Side chains for a minibinder against a cyanobacterial peptidase domain

A phenylalanine in one of the target's helices stands out at this binding site, which also takes in a nearby glutamate, strands rich in valine and alanine, and a largely polar loop. The target is a peptidase A2 domain-containing protein from Cyanophyceae, possibly just one domain of it. All structures here are models, and computation rather than measurement decides whether a substitution strengthens binding, weakens it or leaves it alone.

Target sequence: MLDGQKFPYKIIDTSSSMVDRMPYVPITLGLNGRSLNTEGLIDTGASVNVLPYELGLQLGFIWENENLSVILAGNLAHCQARAVVVEGQVNPFPTVNLAFAWTQAPSTPLILGQANFLFEFDVCFSRSQSEFAVRPRTVV

Starting binder, 68 residues in three helices: MEITKELIEKLEKAALYVKEGASEDEIEKILSDIMDQLREGADDEDQFKRNIQFMEVMFKYFLRLLQQ

Folding the sequences together gives this model.
Amino acid sequence: MLDGQKFPYKIIDTSSSMVDRMPYVPITLGLNGRSLNTEGLIDTGASVNVLPYELGLQLGFIWENENLSVILAGNLAHCQARAVVVEGQVNPFPTVNLAFAWTQAPSTPLILGQANFLFEFDVCFSRSQSEFAVRPRTVV
Amino acid sequence: MEITKELIEKLEKAALYVKEGASEDEIEKILSDIMDQLREGADDEDQFKRNIQFMEVMFKYFLRLLQQ
Repeated sequence: MLDGQKFPYKIIDTSSSMVDRMPYVPITLGLNGRSLNTEGLIDTGASVNVLPYELGLQLGFIWENENLSVILAGNLAHCQARAVVVEGQVNPFPTVNLAFAWTQAPSTPLILGQANFLFEFDVCFSRSQSEFAVRPRTVV
Repeated sequence: MEITKELIEKLEKAALYVKEGASEDEIEKILSDIMDQLREGADDEDQFKRNIQFMEVMFKYFLRLLQQ
């Protein structure tokens, strides 16, 4: 991917493990005039986007007011999740609507997965250069 | 209400019908059925609107998936 916004891989732990380098993208989440600057883990193995419980609270969601339940896969299958929509912006690109499974699972990062982050954005991983590139998907 | 496999399959079917050029009556019937379920499952109008918004994002996703 020759064009787009480039970001460095984030070093999560100084232990020198290869698992310690992860593609966290800076992203601004928006809801009803609130905004939250955060970062999301781009995860091609995740079927859906996942929103951590505390971030949903900071955006103004009330757990009891969201009643559309989502069943998560894998390690999160035991945890409650509720469907929400949040605006997402990867600077300098336009805002898109992102569908999230808002979860009470402990210690989960903000996950940007196949449905629907990776259909709104093209991502190119350059592991050897410890960087990745993001751009809006081009509809032709 | 729970996002069941049946509800997701209806949404996928609606996207497929649009892609294949099914009649407007067939498409409207599936969409109306989905909308009825969302309204029945919602506790108030604001929740209904949020649930619709979620389904619209997922519908757009399925349409794009079929175009690849």

Each variant is compared with the parent sequence, meaning the best design so far. Substitutions always refer to the binder.

What do R50H and F54Y do together in the third helix? The pair is computed to be strongly unfavorable. Arg50 forms a salt bridge with target Glu66 and a hydrogen bond to the backbone of target Asn65, whereas histidine only touches and hydrogen bonds to Glu66. Tyr54 keeps most of the phenylalanine's hydrophobic contacts but loses target Val84. Either change could be responsible.

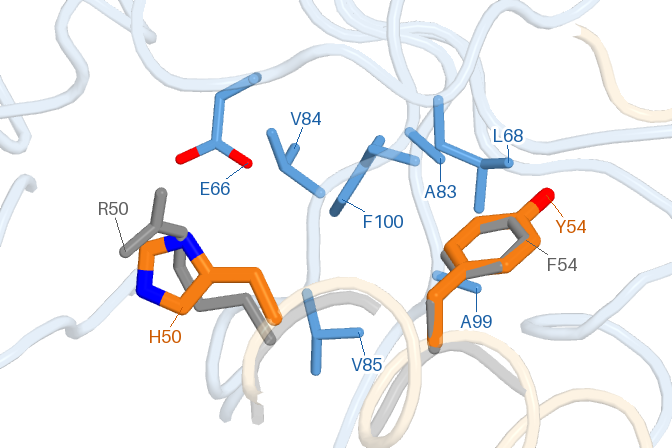
F54Y and R50H near target Glu66, Leu68 and Val85, with old side chains gray, new ones orange and target residues blue. In every panel, a dashed line is a polar contact in that particular model; some don't hold up in repeat predictions, and the text doesn't count them.

How does the combination I3L, M58F, K60R and R64E fare? It underperforms in silico. Leu3 preserves the isoleucine's contacts, and Phe58 rests against target Ala115. However, the salt bridges from binder Lys60 and Arg64 to target Glu120 both disappear. Placing a negative charge near that glutamate is a plausible cost, though it is not tested alone.

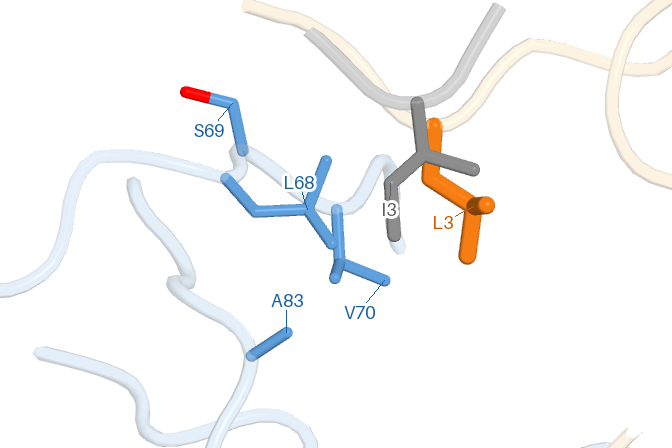
I3L beside target Leu68, Ser69, Val70 and Ala83.

Does K5Q, in the first helix, change anything? Predicted binding stays about the same. Neither lysine nor glutamine makes a lasting target contact here, and the parent sequence is retained.

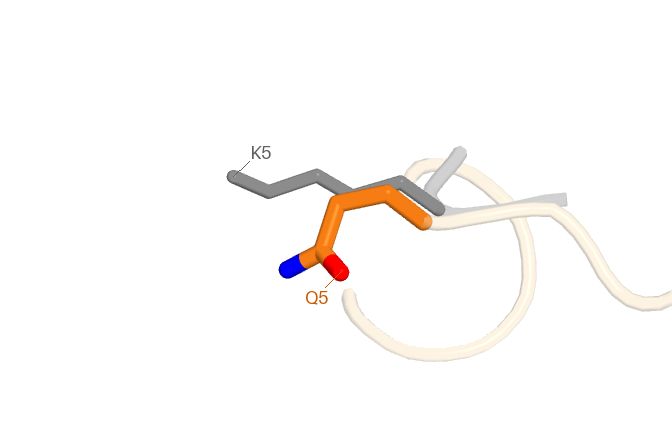
K5Q, with no target residue close enough to draw.

What follows from E2H with N51I? Binding is predicted to be severely impaired, and the complex cannot be modelled reliably. In the parent sequence, Glu2 lies against target Ser69 and Ile71, while Asn51 hydrogen bonds to target Asn67. An isoleucine side chain cannot supply that bond, which may contribute.

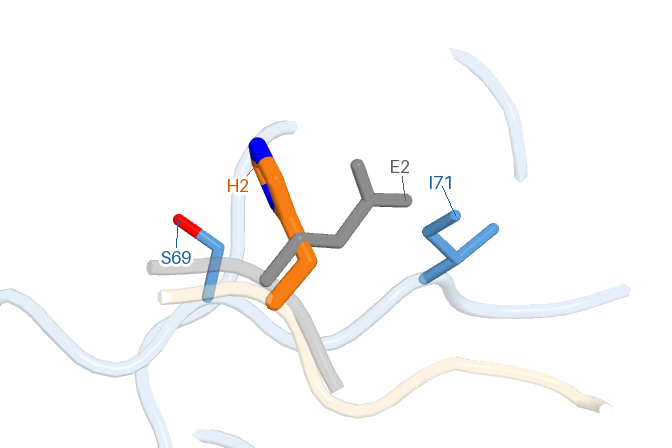
E2H next to target Ser69 and Ile71.

What about R50H by itself? It underperforms badly in silico. Histidine hydrogen bonds to target Glu66, but the salt bridge and the bond to the target's Asn65 backbone are gone. Shorter and usually neutral, it probably lacks the necessary reach and charge. This substitution suffices for a large loss, leaving the effect of F54Y unresolved.

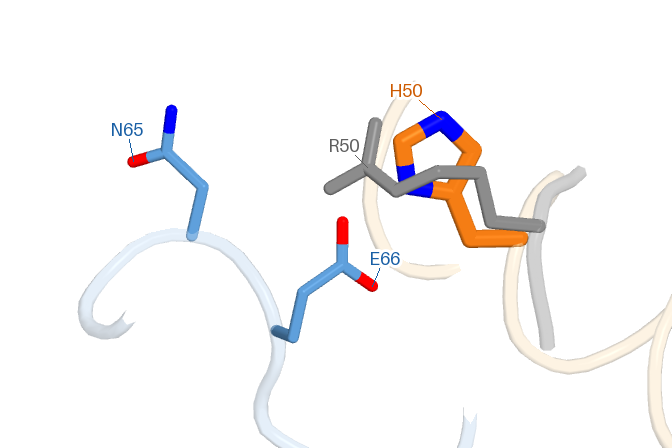
R50H with target Asn65 and Glu66.

How do two serines, G41S and Q53S, compare? This variant outperforms the parent sequence in silico and replaces it. Ser41, in the second helix, keeps the glycine's backbone hydrogen bond to target Asn67, while Ser53 largely withdraws from target Val85. Binder Met1 lets go of the target loop, and binder Thr4 gains a hydrogen bond to the backbone of target Ser69. That rearrangement may help, but neither serine can be credited individually.

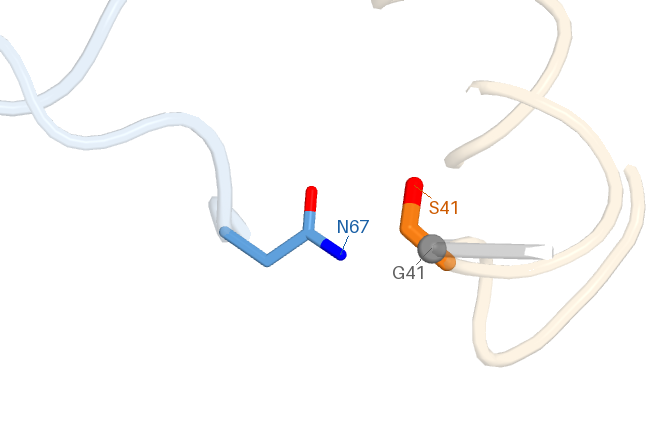
G41S beside target Asn67.

What happens with R50F? The substitution is computed to be highly unfavorable, with no dependable binding arrangement. A phenyl ring offers neither charge nor hydrogen bond donors, supporting the inference that target Asn65 and Glu66 suit arginine's guanidinium group.

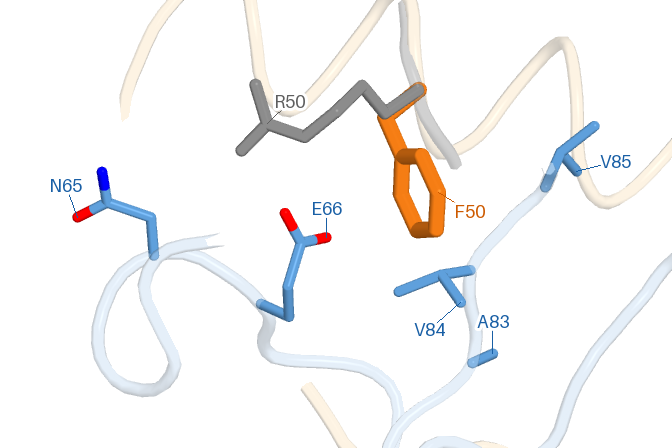
R50F laid onto the earlier design's pose, near target Asn65, Glu66 and Val85.

What is the effect of L65F and Q68A at the binder's C-terminal end? They are predicted to impair binding. Leu65 and Gln68 both touch target Phe119, and the glutamine also reaches target Arg137. Neither replacement holds a steady contact, and binder Arg64 loses its salt bridge to target Glu120. These losses seem to outweigh the contacts gained by binder Val57 and Tyr61.

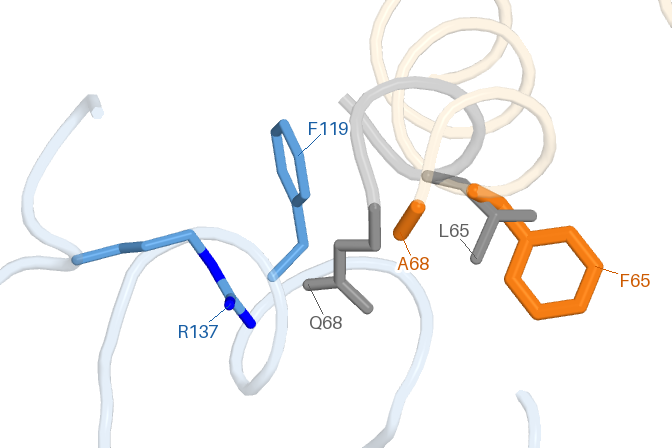
Q68A and L65F near target Phe119 and Arg137.

And L65K at the same end? It is computed to be favorable and is carried forward. Like leucine, lysine lies against target Phe119, so the contacts alone do not explain the gain. Its hydrocarbon stem may cover the ring while its charged tip stays in water.

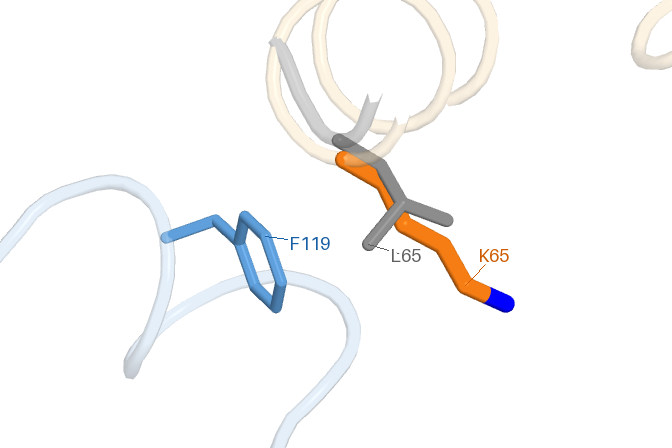
L65K beside target Phe119.

What does S23P do in the loop after the first helix? The computed result is essentially neutral, so serine stays. Proline restricts the backbone, but neither residue engages the target.

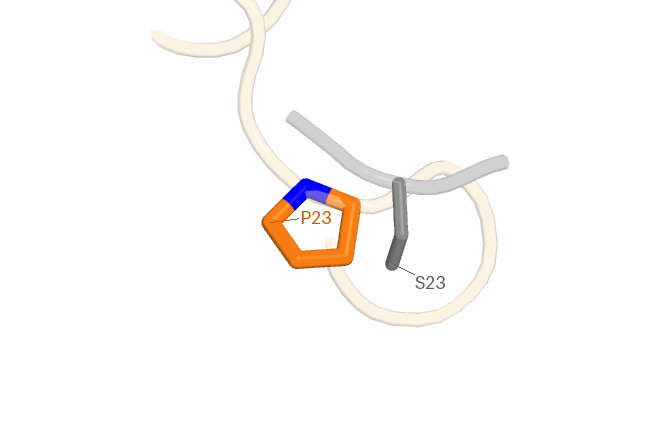
S23P, with no target residue near enough to show.

How do Q47H, F54Y, R64Q and K65Y perform together? The variant falls far behind in silico, and its placement on the target is uncertain. It alters binder Gln47, which hydrogen bonds to target Asn65 and Asn67, adds a hydroxyl near the hydrophobic strands, and removes the charge paired with target Glu120. Several contact regions change at once, so no single cause emerges.

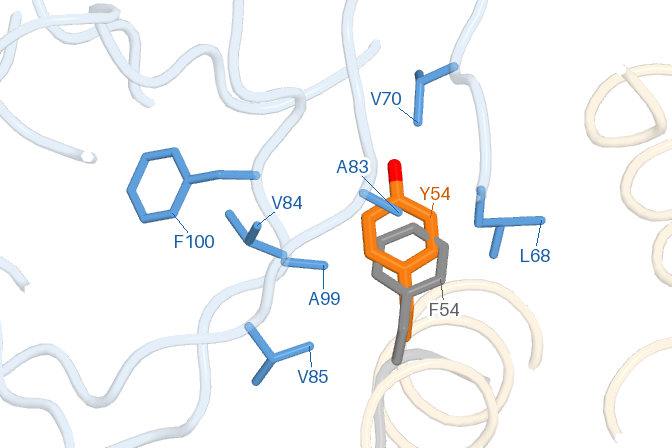
F54Y among target Leu68, Ala83, Val85 and Ala99.

What comes of E2N, K5Q, Y17L and R64K? The set is predicted to improve binding, and all four enter the parent sequence. Glu2 has no steady contact by this stage, whereas Asn2 hydrogen bonds to the backbone of target Ser69 and touches target Ile71. Lys64 keeps the contact with target Phe119 and the salt bridge to target Glu120, though the arginine's hydrogen bond to the target backbone and binder Lys60's salt bridge are lost. Positions 5 and 17 remain out of contact. Asn2 is a plausible contributor, but its effect is not isolated.

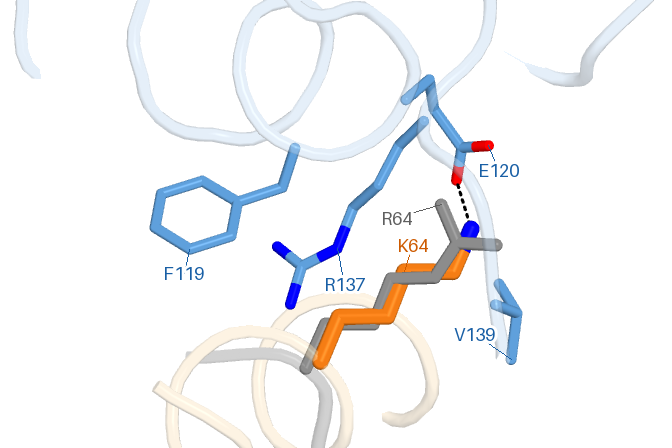
R64K with target Phe119, Glu120 and Arg137.

How does the charge reversal D43K turn out? Computed binding hardly moves, and the substitution is not kept. Unlike the aspartate, this loop lysine touches and hydrogen bonds to target Asn65. An added bond need not pay, perhaps because it displaces water and restrains a flexible side chain.

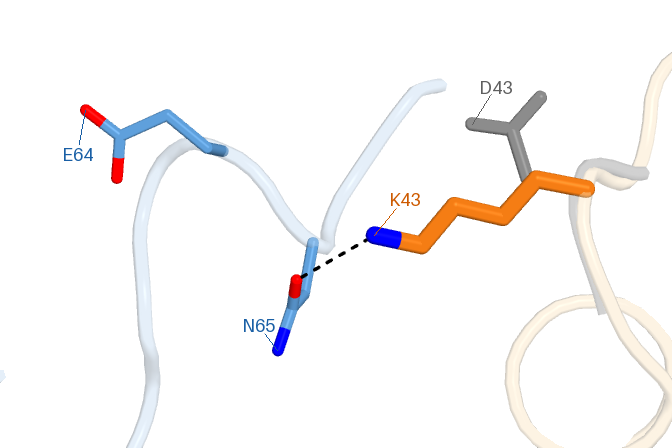
D43K near target Glu64 and Asn65.

What results from L38N, Q47K, N51H and M55Y? They are predicted to impair binding sharply. Asn38 only grazes target Leu68, which the leucine contacted fully, while Tyr55 moves against it. Binder positions 41, 47 and 51 all lose their hydrogen bonds to target Asn67. New contacts around the target's leucine apparently cannot replace that polar network.

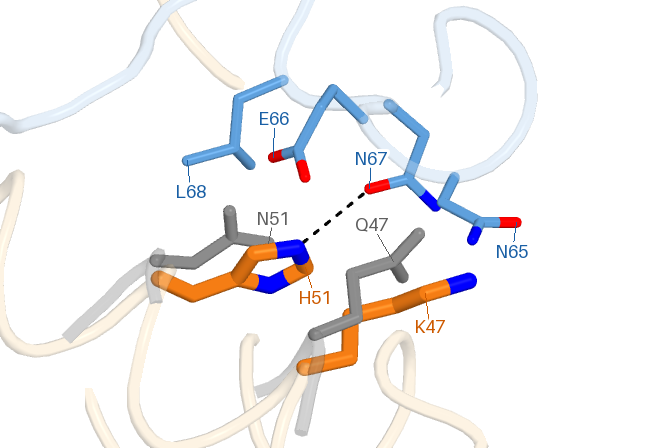
Q47K and N51H along target Asn65, Glu66, Asn67 and Leu68.

Where do R50D, N51Q, Y61L and Q67L lead? The variant underperforms in silico and docks differently. Asp50 leaves target Glu66, possibly through charge repulsion, and Gln51 bonds to the backbone of target Ser69 instead of to Asn67. Leu61 meets target Ala99, abandoning the tyrosine's contacts with target Ala115, Asn116 and Phe119. Binder position 67 loses a marginal contact with target Arg137. The shifted pose makes individual effects hard to read.

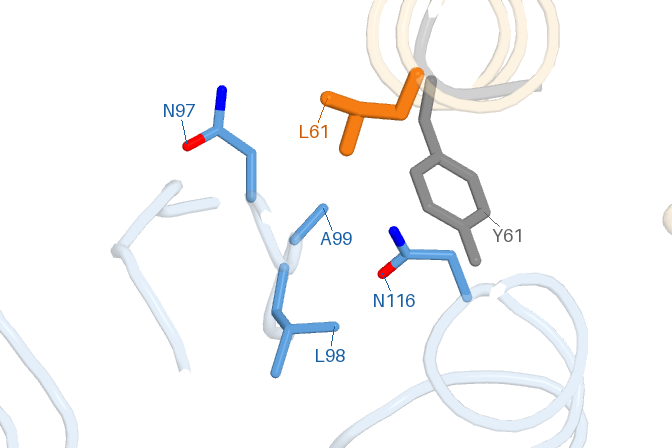
Y61L with the old binder laid onto the new pose, near target Asn97, Ala99 and Asn116.

What do R50M, F54R, K64N and Q67E produce? The combination is computed to be very unfavorable, and no trustworthy complex emerges. It removes the binder's partners for target Glu66 and Glu120 and puts a charge where Phe54 met target Ala83, Val85 and Ala99. Any of these could contribute.

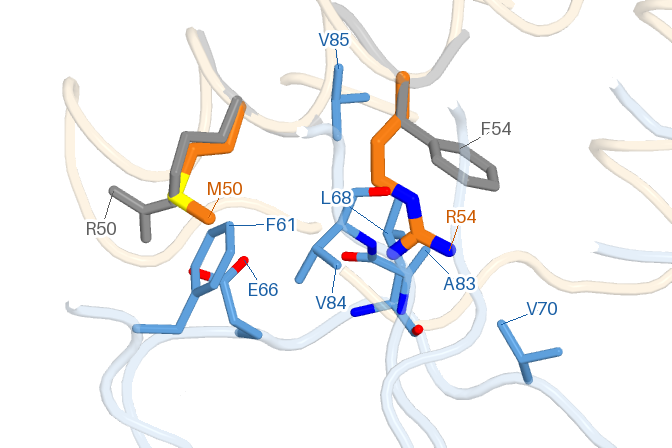
F54R and R50M laid onto the earlier design's pose, near target Glu66, Leu68 and Val85.

The best design overall carries E2N, K5Q, Y17L, G41S, Q53S, R64K and L65K. It far outperforms the starting binder in silico, and its interface is predicted with confidence.

Final sequence: MNITQELIEKLEKAALLVKEGASEDEIEKILSDIMDQLRESADDEDQFKRNISFMEVMFKYFLKKLQQ

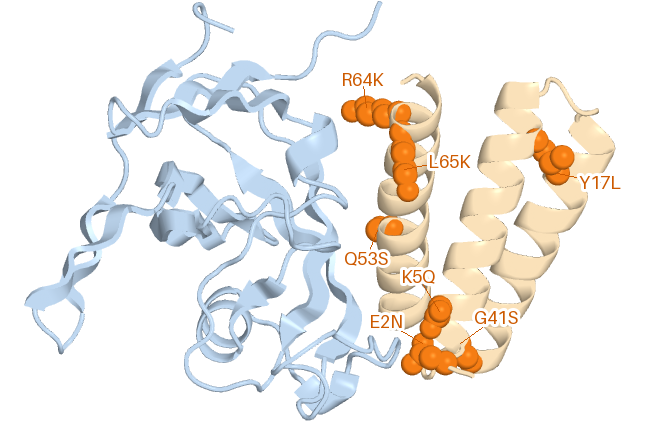
The final complex, with the target pale blue, the binder pale orange and side chains that differ from the start as orange spheres.

Against this target, the predictions most clearly favor binder Arg50, whose long, positive side chain engages target Asn65 and Glu66. With evidence mainly from combined substitutions, they also favor the amides of binder Gln47 and Asn51 at target Asn67, and small polar residues, binder Asn2 and Thr4, at the backbone of target Ser69. The hydrophobic contacts come from binder Leu38 against target Leu68, and binder Phe54 and Val57 against target Val85 and Ala99.

Around target Phe119, the models favor binder Tyr61, Lys65 and Gln68, with a positive residue at binder position 64 for target Glu120. They argue against replacing Arg50, disrupting the amide network, facing either target glutamate with an acid, or putting a charge on the hydrophobic strands.